# Shaping a nanobody against an immunity protein 30 domain

The target is an immunity protein 30 domain-containing protein, possibly a single domain of it. Its binding site is a largely helical surface, mixing hydrophobic and polar side chains, with loops at its edge.

Target sequence: MNNYIVGYLAGINYNNSKSILKKIAANYSIGLKEILPEQLFQFTERYLPNKNETNFIFSMSDSPDSEEADYLIDYLDYAPEMQSKFPSLGRDRLLILISILQEMMTLTNCSKLVISLTDSGYIYSYKKIKFIELSKTLLSDFEVSEGAPDTLYEIIY

Starting nanobody, 117 residues: QLQLVESGGGLVQAGGSLRLSCTASGSTNSMGWFRQGPGKEREFVAYIFWILGNIYYADSVKGRFTISRDNAKNTLYLQMNSLKSEDTAVYYCAALPKDYYGSEYVWGKGTRVTVSS

Predicted complex (target, then binder):
């Protein structure tokens, strides 16, 4: 099973947002690549980006040179002696992902973030949540699922 | 409810300096500055996230502006040096409250900065 993070930020200033998103990605040493709308696998029409807004459509990965988000959404605990740039505890890696998402929304001043967090390649659930609920919801959903919750999140202010 | 009060705006000649202040009525997870110039969209200027200590600056102000805080006074500062006419805007303080994961933004009323040539 491959772990993928794909989504988009809506209602942004493209050039300012692209610049600050590069800084966020560099600070966390993650991959954050702009992708085409057709690459938003299994987003139903309701959840696709609105063409009347300026969007940043992205994939997120564990490093600039990988395509998968294995560590960022893998809720497994690894041995402490394993050499990795990410924390060994799955919950601590999830807290990093939550921080990244909060920084992306905050600094781009987007109208919303739509993001898919899956380890099966399928979306089985859809949730619309407020930004204030982001940390609580993701922490609970990953704990209940014991992993990536195969859920598409629409996150608004 | 968290409240933010900005001060320190005013009229200054190009090349000059100003220091903006923002006092928060309660604890925050992060704070920063946005600005809106005439006929422009609101844009990010500088921001601090407390938990990981991350500090970000917009490219247009990097090297000229410095964001900092005084925890004892619950006050955020923006030191603005080498001001340009393009820096003319209403500057807004923004914050995320600390008492809940991922809170809504709280915005100040803004403080006006005018840079004359």

All structures and binding effects here are computed, not measured, and may be mistaken. Numbering runs sequentially along each chain, without an antibody scheme.

At the start, the binder's Phe44, Tyr47, Phe49 and Tyr56 gather around target Leu107. Every replacement is made in the binder, on the best design so far, and most fall in its CDR2 and CDR3 loops.

## Trial 1

After changing tyrosine 105 to arginine, how does the binder compare with the starting design? It is predicted to bind better, and the replacement stays.

Late in CDR3, the tyrosine rests against target Thr106 and Tyr157. Arginine still lies against Tyr157 and adds hydrogen bonds to it, to Asn109 and to the Thr106 backbone. Its reach and hydrogen-bond donors probably suit this polar edge, although binder Tyr101 loses contact with target Lys136.

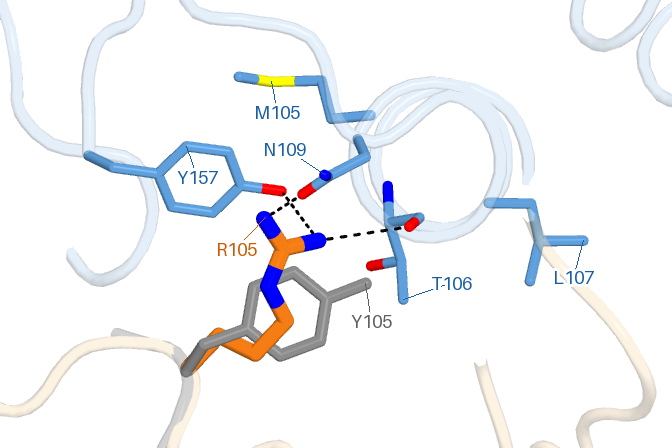
Tyrosine 105 (gray) to arginine (orange), with target Thr106, Asn109 and Tyr157 in blue. Throughout, dashed lines are the polar contacts of just the one model drawn; the text follows the consensus of the predictions, so the two can differ.

## Trial 2

Is a variant with tyrosine 47 to serine, tyrosine 56 to arginine and glycine 102 to asparagine worth pursuing? No, predicted binding is far worse.

The tyrosines flank CDR2: Tyr47 covers target Thr106 and Leu107, while Tyr56 bridges the helices bearing Ile24 and Glu103. Binder Gly102 only grazes target Ile132. The variant cannot be placed reliably, so its contacts are unknown, but losing both rings is a plausible cause.

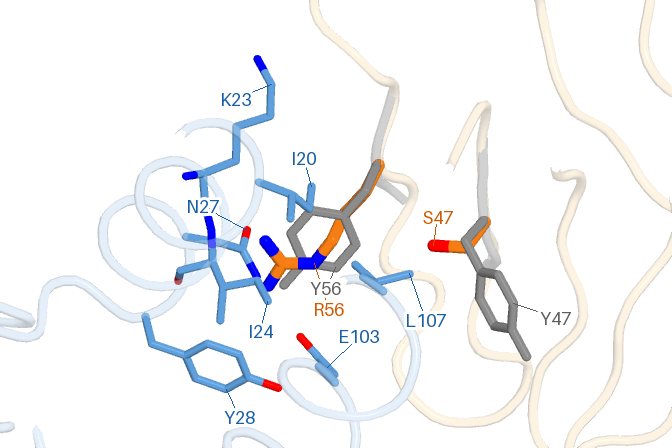
Tyrosine 56 to arginine and tyrosine 47 to serine, overlaid on the earlier pose near target Ile24, Glu103 and Leu107.

## Trial 3

If we change leucine 52 to tyrosine, does the binder hold on any differently? Yes, its modelled hold improves, and Tyr52 is kept.

This CDR2 leucine touches target Tyr28. Tyrosine retains that contact and also reaches Ser99, suggesting that the larger ring better spans the two helices. The gain comes despite lost hydrogen bonds from binder Asn54 to target Asn27 and from binder Arg105 to target Tyr157.

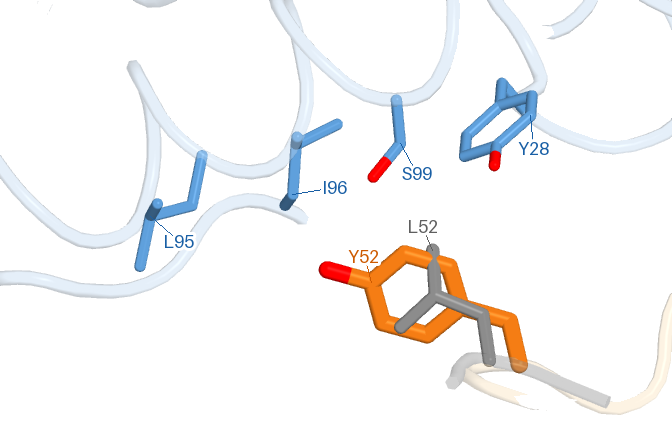
Leucine 52 to tyrosine, beside target Tyr28 and Ser99.

## Trial 4

What would you expect tyrosine 56 to aspartate to do to binding strength? The prediction is a large weakening.

Tyr56 lies against target Lys23, Ile24 and Leu107 and hydrogen-bonds to Asn27 and Glu103. With aspartate, no dependable arrangement emerges. The short side chain probably leaves the hydrophobic surface uncovered while bringing negative charge near Glu103. Made alone, this replacement shows how sensitive position 56 is.

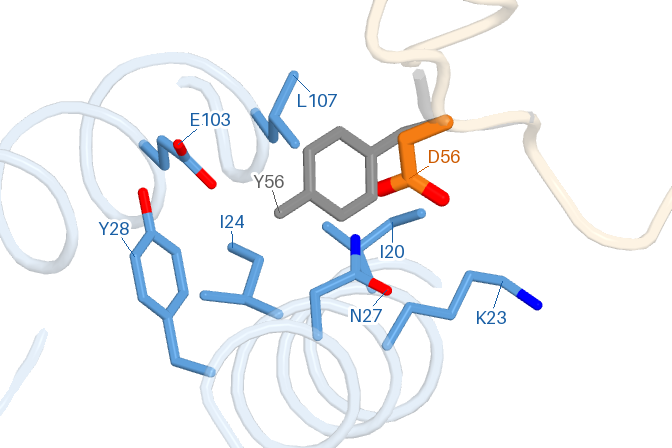
Tyrosine 56 to aspartate, overlaid on the earlier pose among target Lys23, Ile24, Asn27 and Glu103.

## Trial 5

Would you expect tyrosine 101 to lysine, serine 103 to aspartate and arginine 105 to tyrosine to loosen the hold? Yes, the computed hold is much looser.

Tyr105 settles against target Thr106, Phe131 and Tyr157 but lacks arginine's hydrogen bonds. Lys101 drops a contact with target Lys136 that Tyr101 had regained, and Asp103 only brushes target Ile132. Losing the arginine probably contributes, given trial 1, though the other replacements may too.

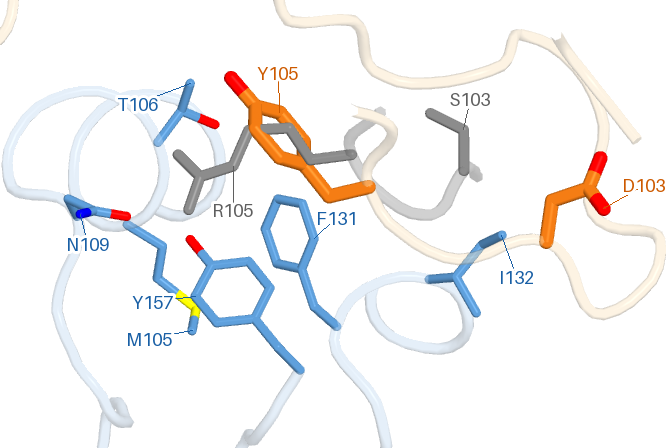
Arginine 105 to tyrosine and serine 103 to aspartate, near target Thr106, Phe131, Ile132 and Tyr157.

## Trial 6

Would ordering phenylalanine 49 to methionine, tyrosine 52 to phenylalanine and glycine 102 to lysine give a better binder? No, it is predicted to give a far worse one.

In CDR2, Phe49 covers target Glu103, Thr106 and Leu107. The variant gives up that ring, removes the Tyr52 hydroxyl and puts a long, charged side chain near target Ile132. Its placement is uncertain, and the three effects cannot be separated.

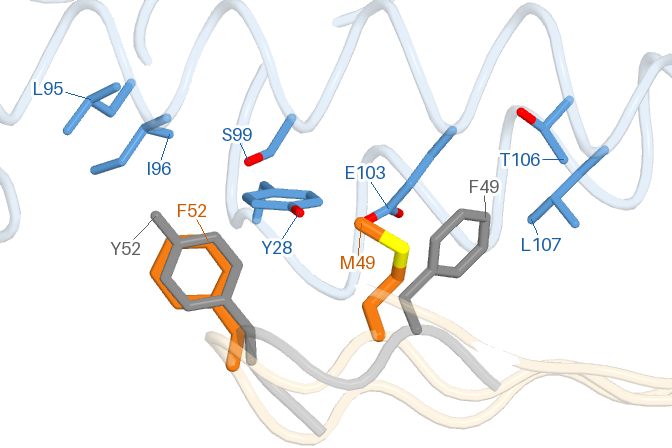
Tyrosine 52 to phenylalanine and phenylalanine 49 to methionine, with target Tyr28, Ser99, Glu103 and Leu107.

## Trial 7

Following aspartate 99 to threonine, how does the binder compare with the best design so far? Predicted binding is comparable, so Asp99 remains.

Neither side chain at this CDR3 position touches the target consistently, which may explain why removing the charge matters little. Binder Arg105 stops resting on target Tyr157, without evident cost.

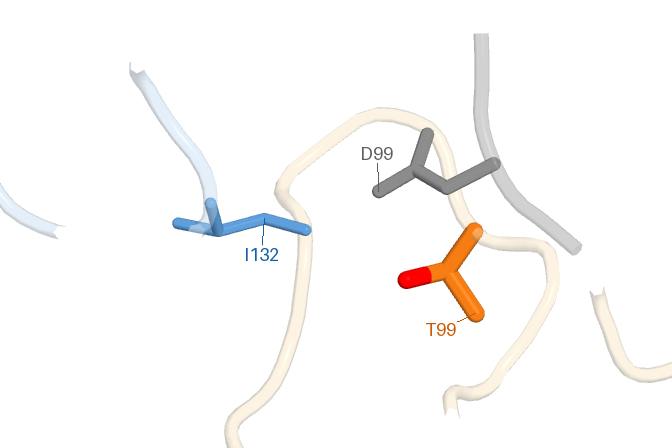
Aspartate 99 to threonine, with target Ile132.

## Trial 8

Is the combination of tyrosine 100 to proline, serine 103 to valine and glutamate 104 to glutamine worth pursuing? Yes, it is predicted to bind better, and all three carry forward.

Glu104 touches only target Ile132. Gln104 also meets Lys130, Phe131 and Tyr157 and hydrogen-bonds to the backbone of Phe131 and Ile132. Binder Pro100 gains contact with Ile132, which Val103 merely skims. The neutral amide may fit better, or proline may steady CDR3, but neither is tested alone.

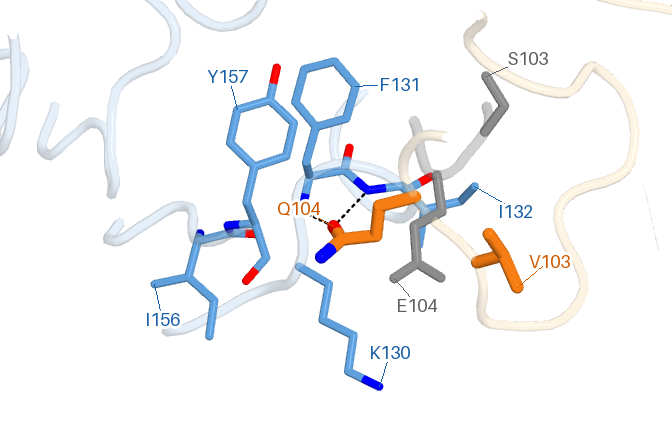
Glutamate 104 to glutamine and serine 103 to valine, beside target Lys130, Phe131, Ile132 and Tyr157.

## Trial 9

If we change isoleucine 51 to lysine and glutamine 104 to alanine, does the hold differ? Yes, the modelled hold is better, and both are kept.

Ala104 keeps contact with target Phe131 and Tyr157 but gives up glutamine's hydrogen bonds, which therefore seem dispensable. In CDR2, Ile51 grazes target Ser99, and Lys51 only grazes Ser99 and Leu95. These contacts do not explain the gain.

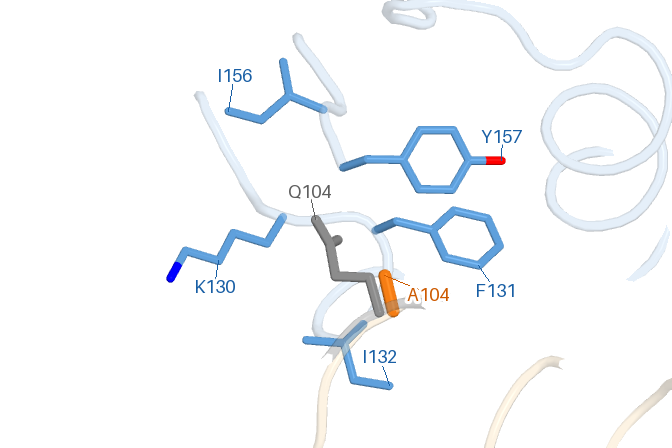
Glutamine 104 to alanine, near target Phe131, Ile132 and Tyr157.

## Trial 10

What should asparagine 54 to valine do to binding, if anything? It is expected to weaken it, so Asn54 stays.

This CDR2 asparagine hydrogen-bonds to target Tyr28 and Glu103. Valine's nonpolar side chain cannot, and it scarcely reaches them. That loss probably outweighs the restored hydrogen bond between binder Arg105 and target Tyr157.

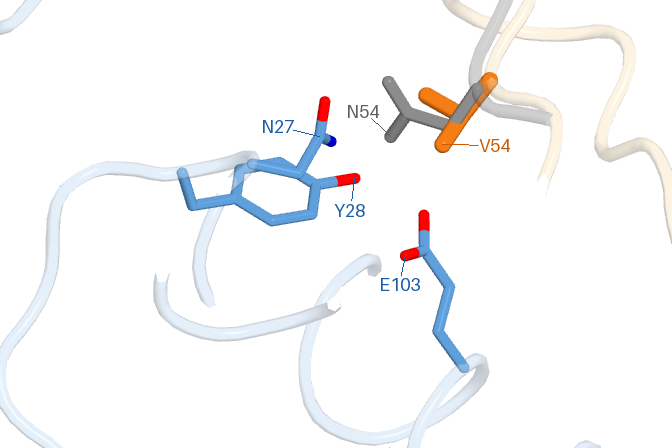
Asparagine 54 to valine, facing target Asn27, Tyr28 and Glu103.

## Trial 11

Would aspartate 99 to threonine with tyrosine 101 to glutamate loosen the binder's grip? No, the predicted grip is about the same, and neither is adopted.

At this stage, neither CDR3 position has a lasting target contact before or after replacement, which probably explains the tolerance.

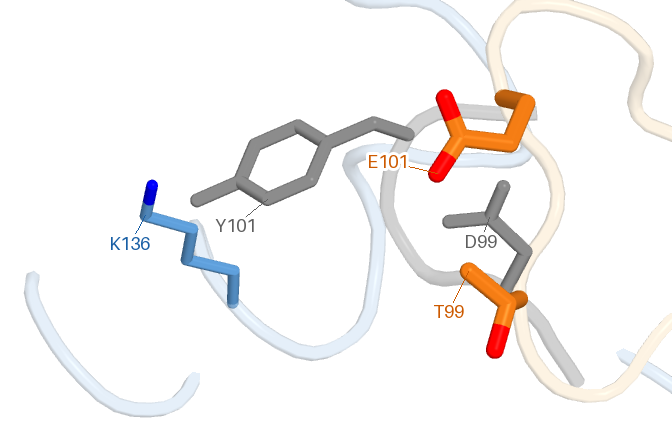
Aspartate 99 to threonine and tyrosine 101 to glutamate, with target Lys136.

## Trial 12

Would lysine 51 to valine, tyrosine 52 to methionine and tyrosine 56 to methionine give a better binder? No, computed binding is far worse.

Lys51 is peripheral, but Tyr52 spans target Tyr28 and Ser99, and Tyr56 bonds to target Asn27 and Glu103. The variant finds no convincing position. Methionine is hydrophobic but has neither a flat ring nor a hydroxyl, so hydrophobicity alone may be insufficient at one or both sites.

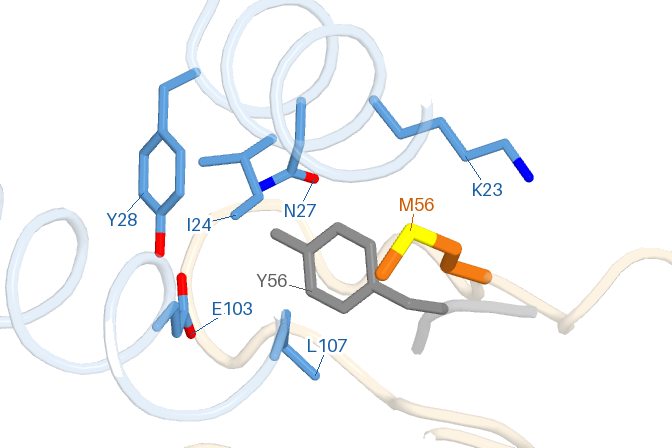
Tyrosine 56 to methionine, among target Lys23, Ile24, Asn27 and Glu103.

## Trial 13

After lysine 98 to glutamine, how does binding compare with the best design so far? It is predicted to be similar, and Lys98 remains.

Neither residue engages the target steadily from this part of CDR3, so the positive charge appears to contribute little.

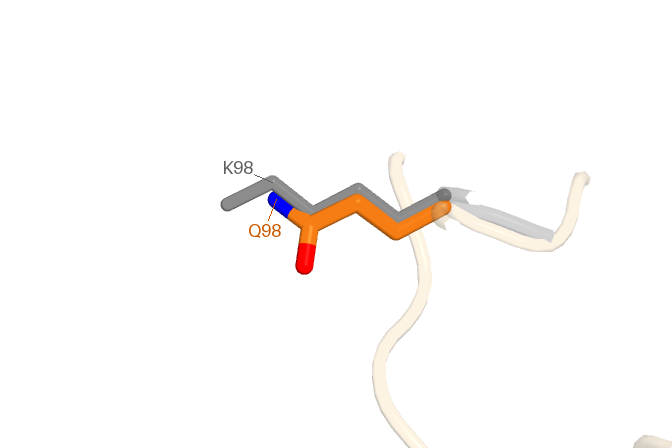
Lysine 98 to glutamine, with no target residue near enough to draw.

## Trial 14

Is arginine 105 to glutamate worth pursuing? No, its modelled binding is worse.

Arginine hydrogen-bonds to target Asn109 and the Thr106 backbone and leans on Tyr157. Glutamate makes only glancing contact with them. It is shorter and cannot donate a hydrogen bond to a backbone carbonyl, which probably makes it a poorer fit.

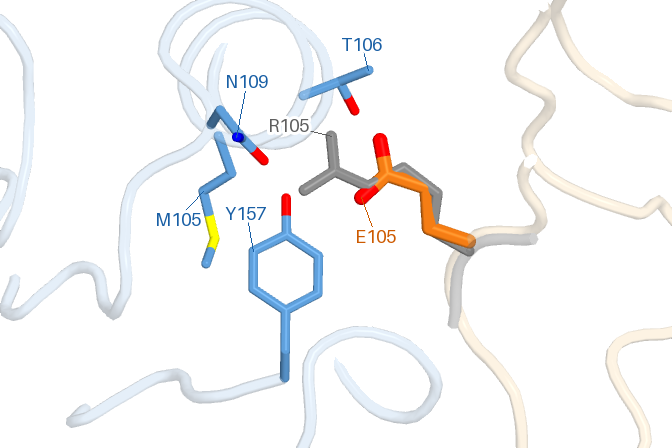
Arginine 105 to glutamate, beside target Thr106, Asn109 and Tyr157.

## Trial 15

With phenylalanine 49 to methionine, tyrosine 56 to arginine and glycine 102 to isoleucine, does the binder hold on differently? Yes, its predicted hold is far weaker.

Two rings covering target Glu103 and Leu107 disappear, while position 102 gains bulk near target Ile132. Arginine could in principle pair with Glu103, but no reliable complex emerges. The result fits the earlier losses of Tyr56, without isolating that cause.

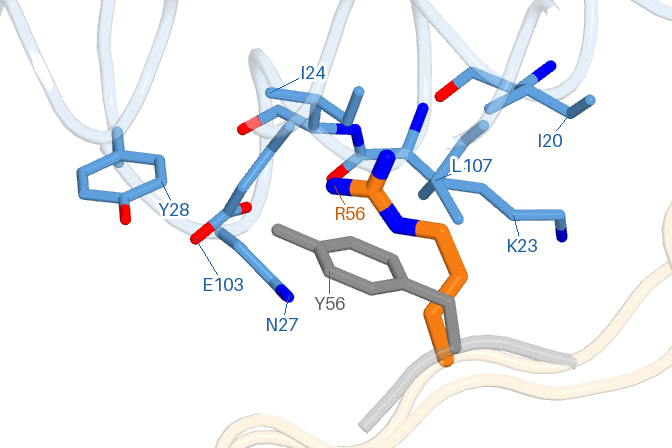
Tyrosine 56 to arginine, overlaid on the earlier pose near target Lys23, Asn27, Glu103 and Leu107.

## Trial 16

What would you expect from phenylalanine 49 to methionine, tyrosine 52 to alanine and arginine 105 to tyrosine? Binding is predicted to weaken greatly.

The variant's contacts are too uncertain to read. Alanine is probably too small to span target Tyr28 and Ser99, and the arginine that bonds to target Asn109 is gone. Met49 again accompanies a large loss, but always in combination.

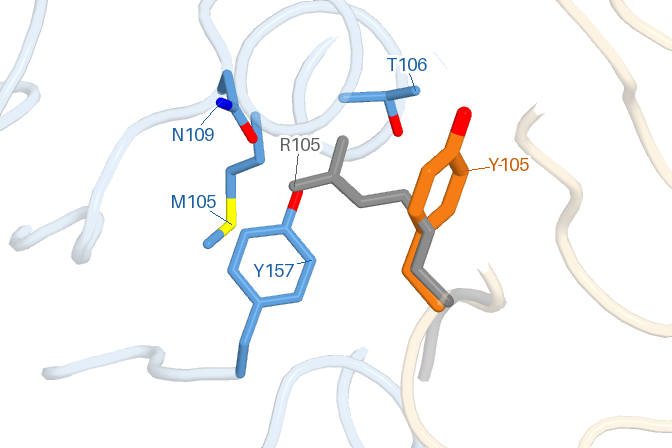
Arginine 105 to tyrosine, overlaid on the earlier pose beside target Thr106, Asn109 and Tyr157.

## Trial 17

Would you expect tryptophan 50 to tyrosine, proline 97 to tyrosine and valine 103 to leucine to loosen the hold? No, the computed hold tightens, and all three are kept.

Positions 50 and 97 make no consistent target contact either way. Val103 skims target Ile132, and Leu103 also skims Gln102 and Phe131. Elsewhere, binder Asp99, Tyr101 and Ala104 close onto Ile132, while Ala104 leaves target Phe131 and Tyr157, and Arg105 loses its backbone bond to target Thr106. A rearranged CDR3 may explain the gain, though no single replacement can be credited.

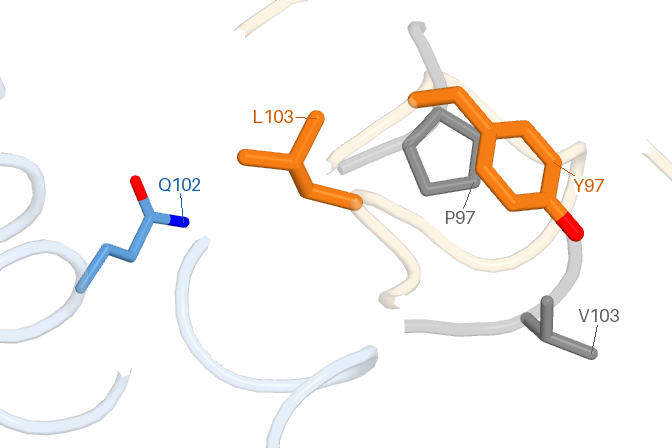
Valine 103 to leucine and proline 97 to tyrosine, with target Gln102 and the old binder overlaid on the new pose.

## The best design overall

Final sequence: QLQLVESGGGLVQAGGSLRLSCTASGSTNSMGWFRQGPGKEREFVAYIFYKYGNIYYADSVKGRFTISRDNAKNTLYLQMNSLKSEDTAVYYCAALYKDPYGLARVWGKGTRVTVSS

The design from trial 17 differs from the start at Tyr50, Lys51, Tyr52, Tyr97, Pro100, Leu103, Ala104 and Arg105. It is predicted to bind far better, with a confidently modelled interface.

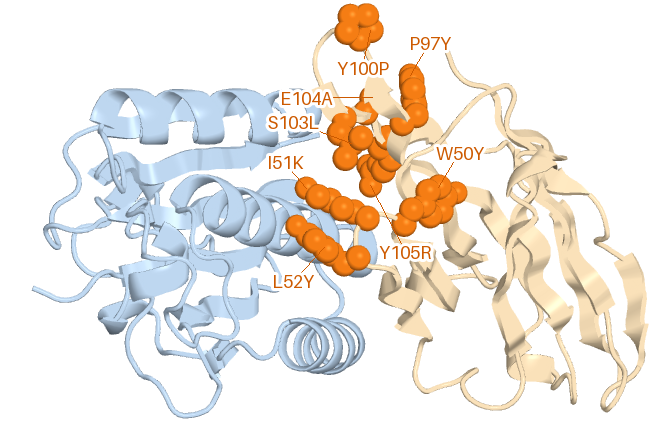
The final complex, with the target pale blue, the binder pale orange and the changed side chains as orange spheres.

## What this target wants

The predictions favor an aromatic core over the target's helices: binder Phe44, Tyr47, Phe49 and Tyr56 around target Leu107, and Tyr52 across target Tyr28 and Ser99. Single replacements support the tyrosines at 52 and 56, while evidence for the other rings is indirect.

Around that core, they favor polar side chains that reach their partners: Asn54 to target Tyr28 and Glu103, and Arg105 to target Asn109. Binder Asp59 forms a salt bridge with target Lys23, though its contribution is untested. CDR3 appears to benefit from settling against target Ile132, while the charge changes at positions 98 and 99 offer nothing.

The predictions argue against aspartate at 56, valine at 54, glutamate or tyrosine at 105, and combinations that strip rings from the core.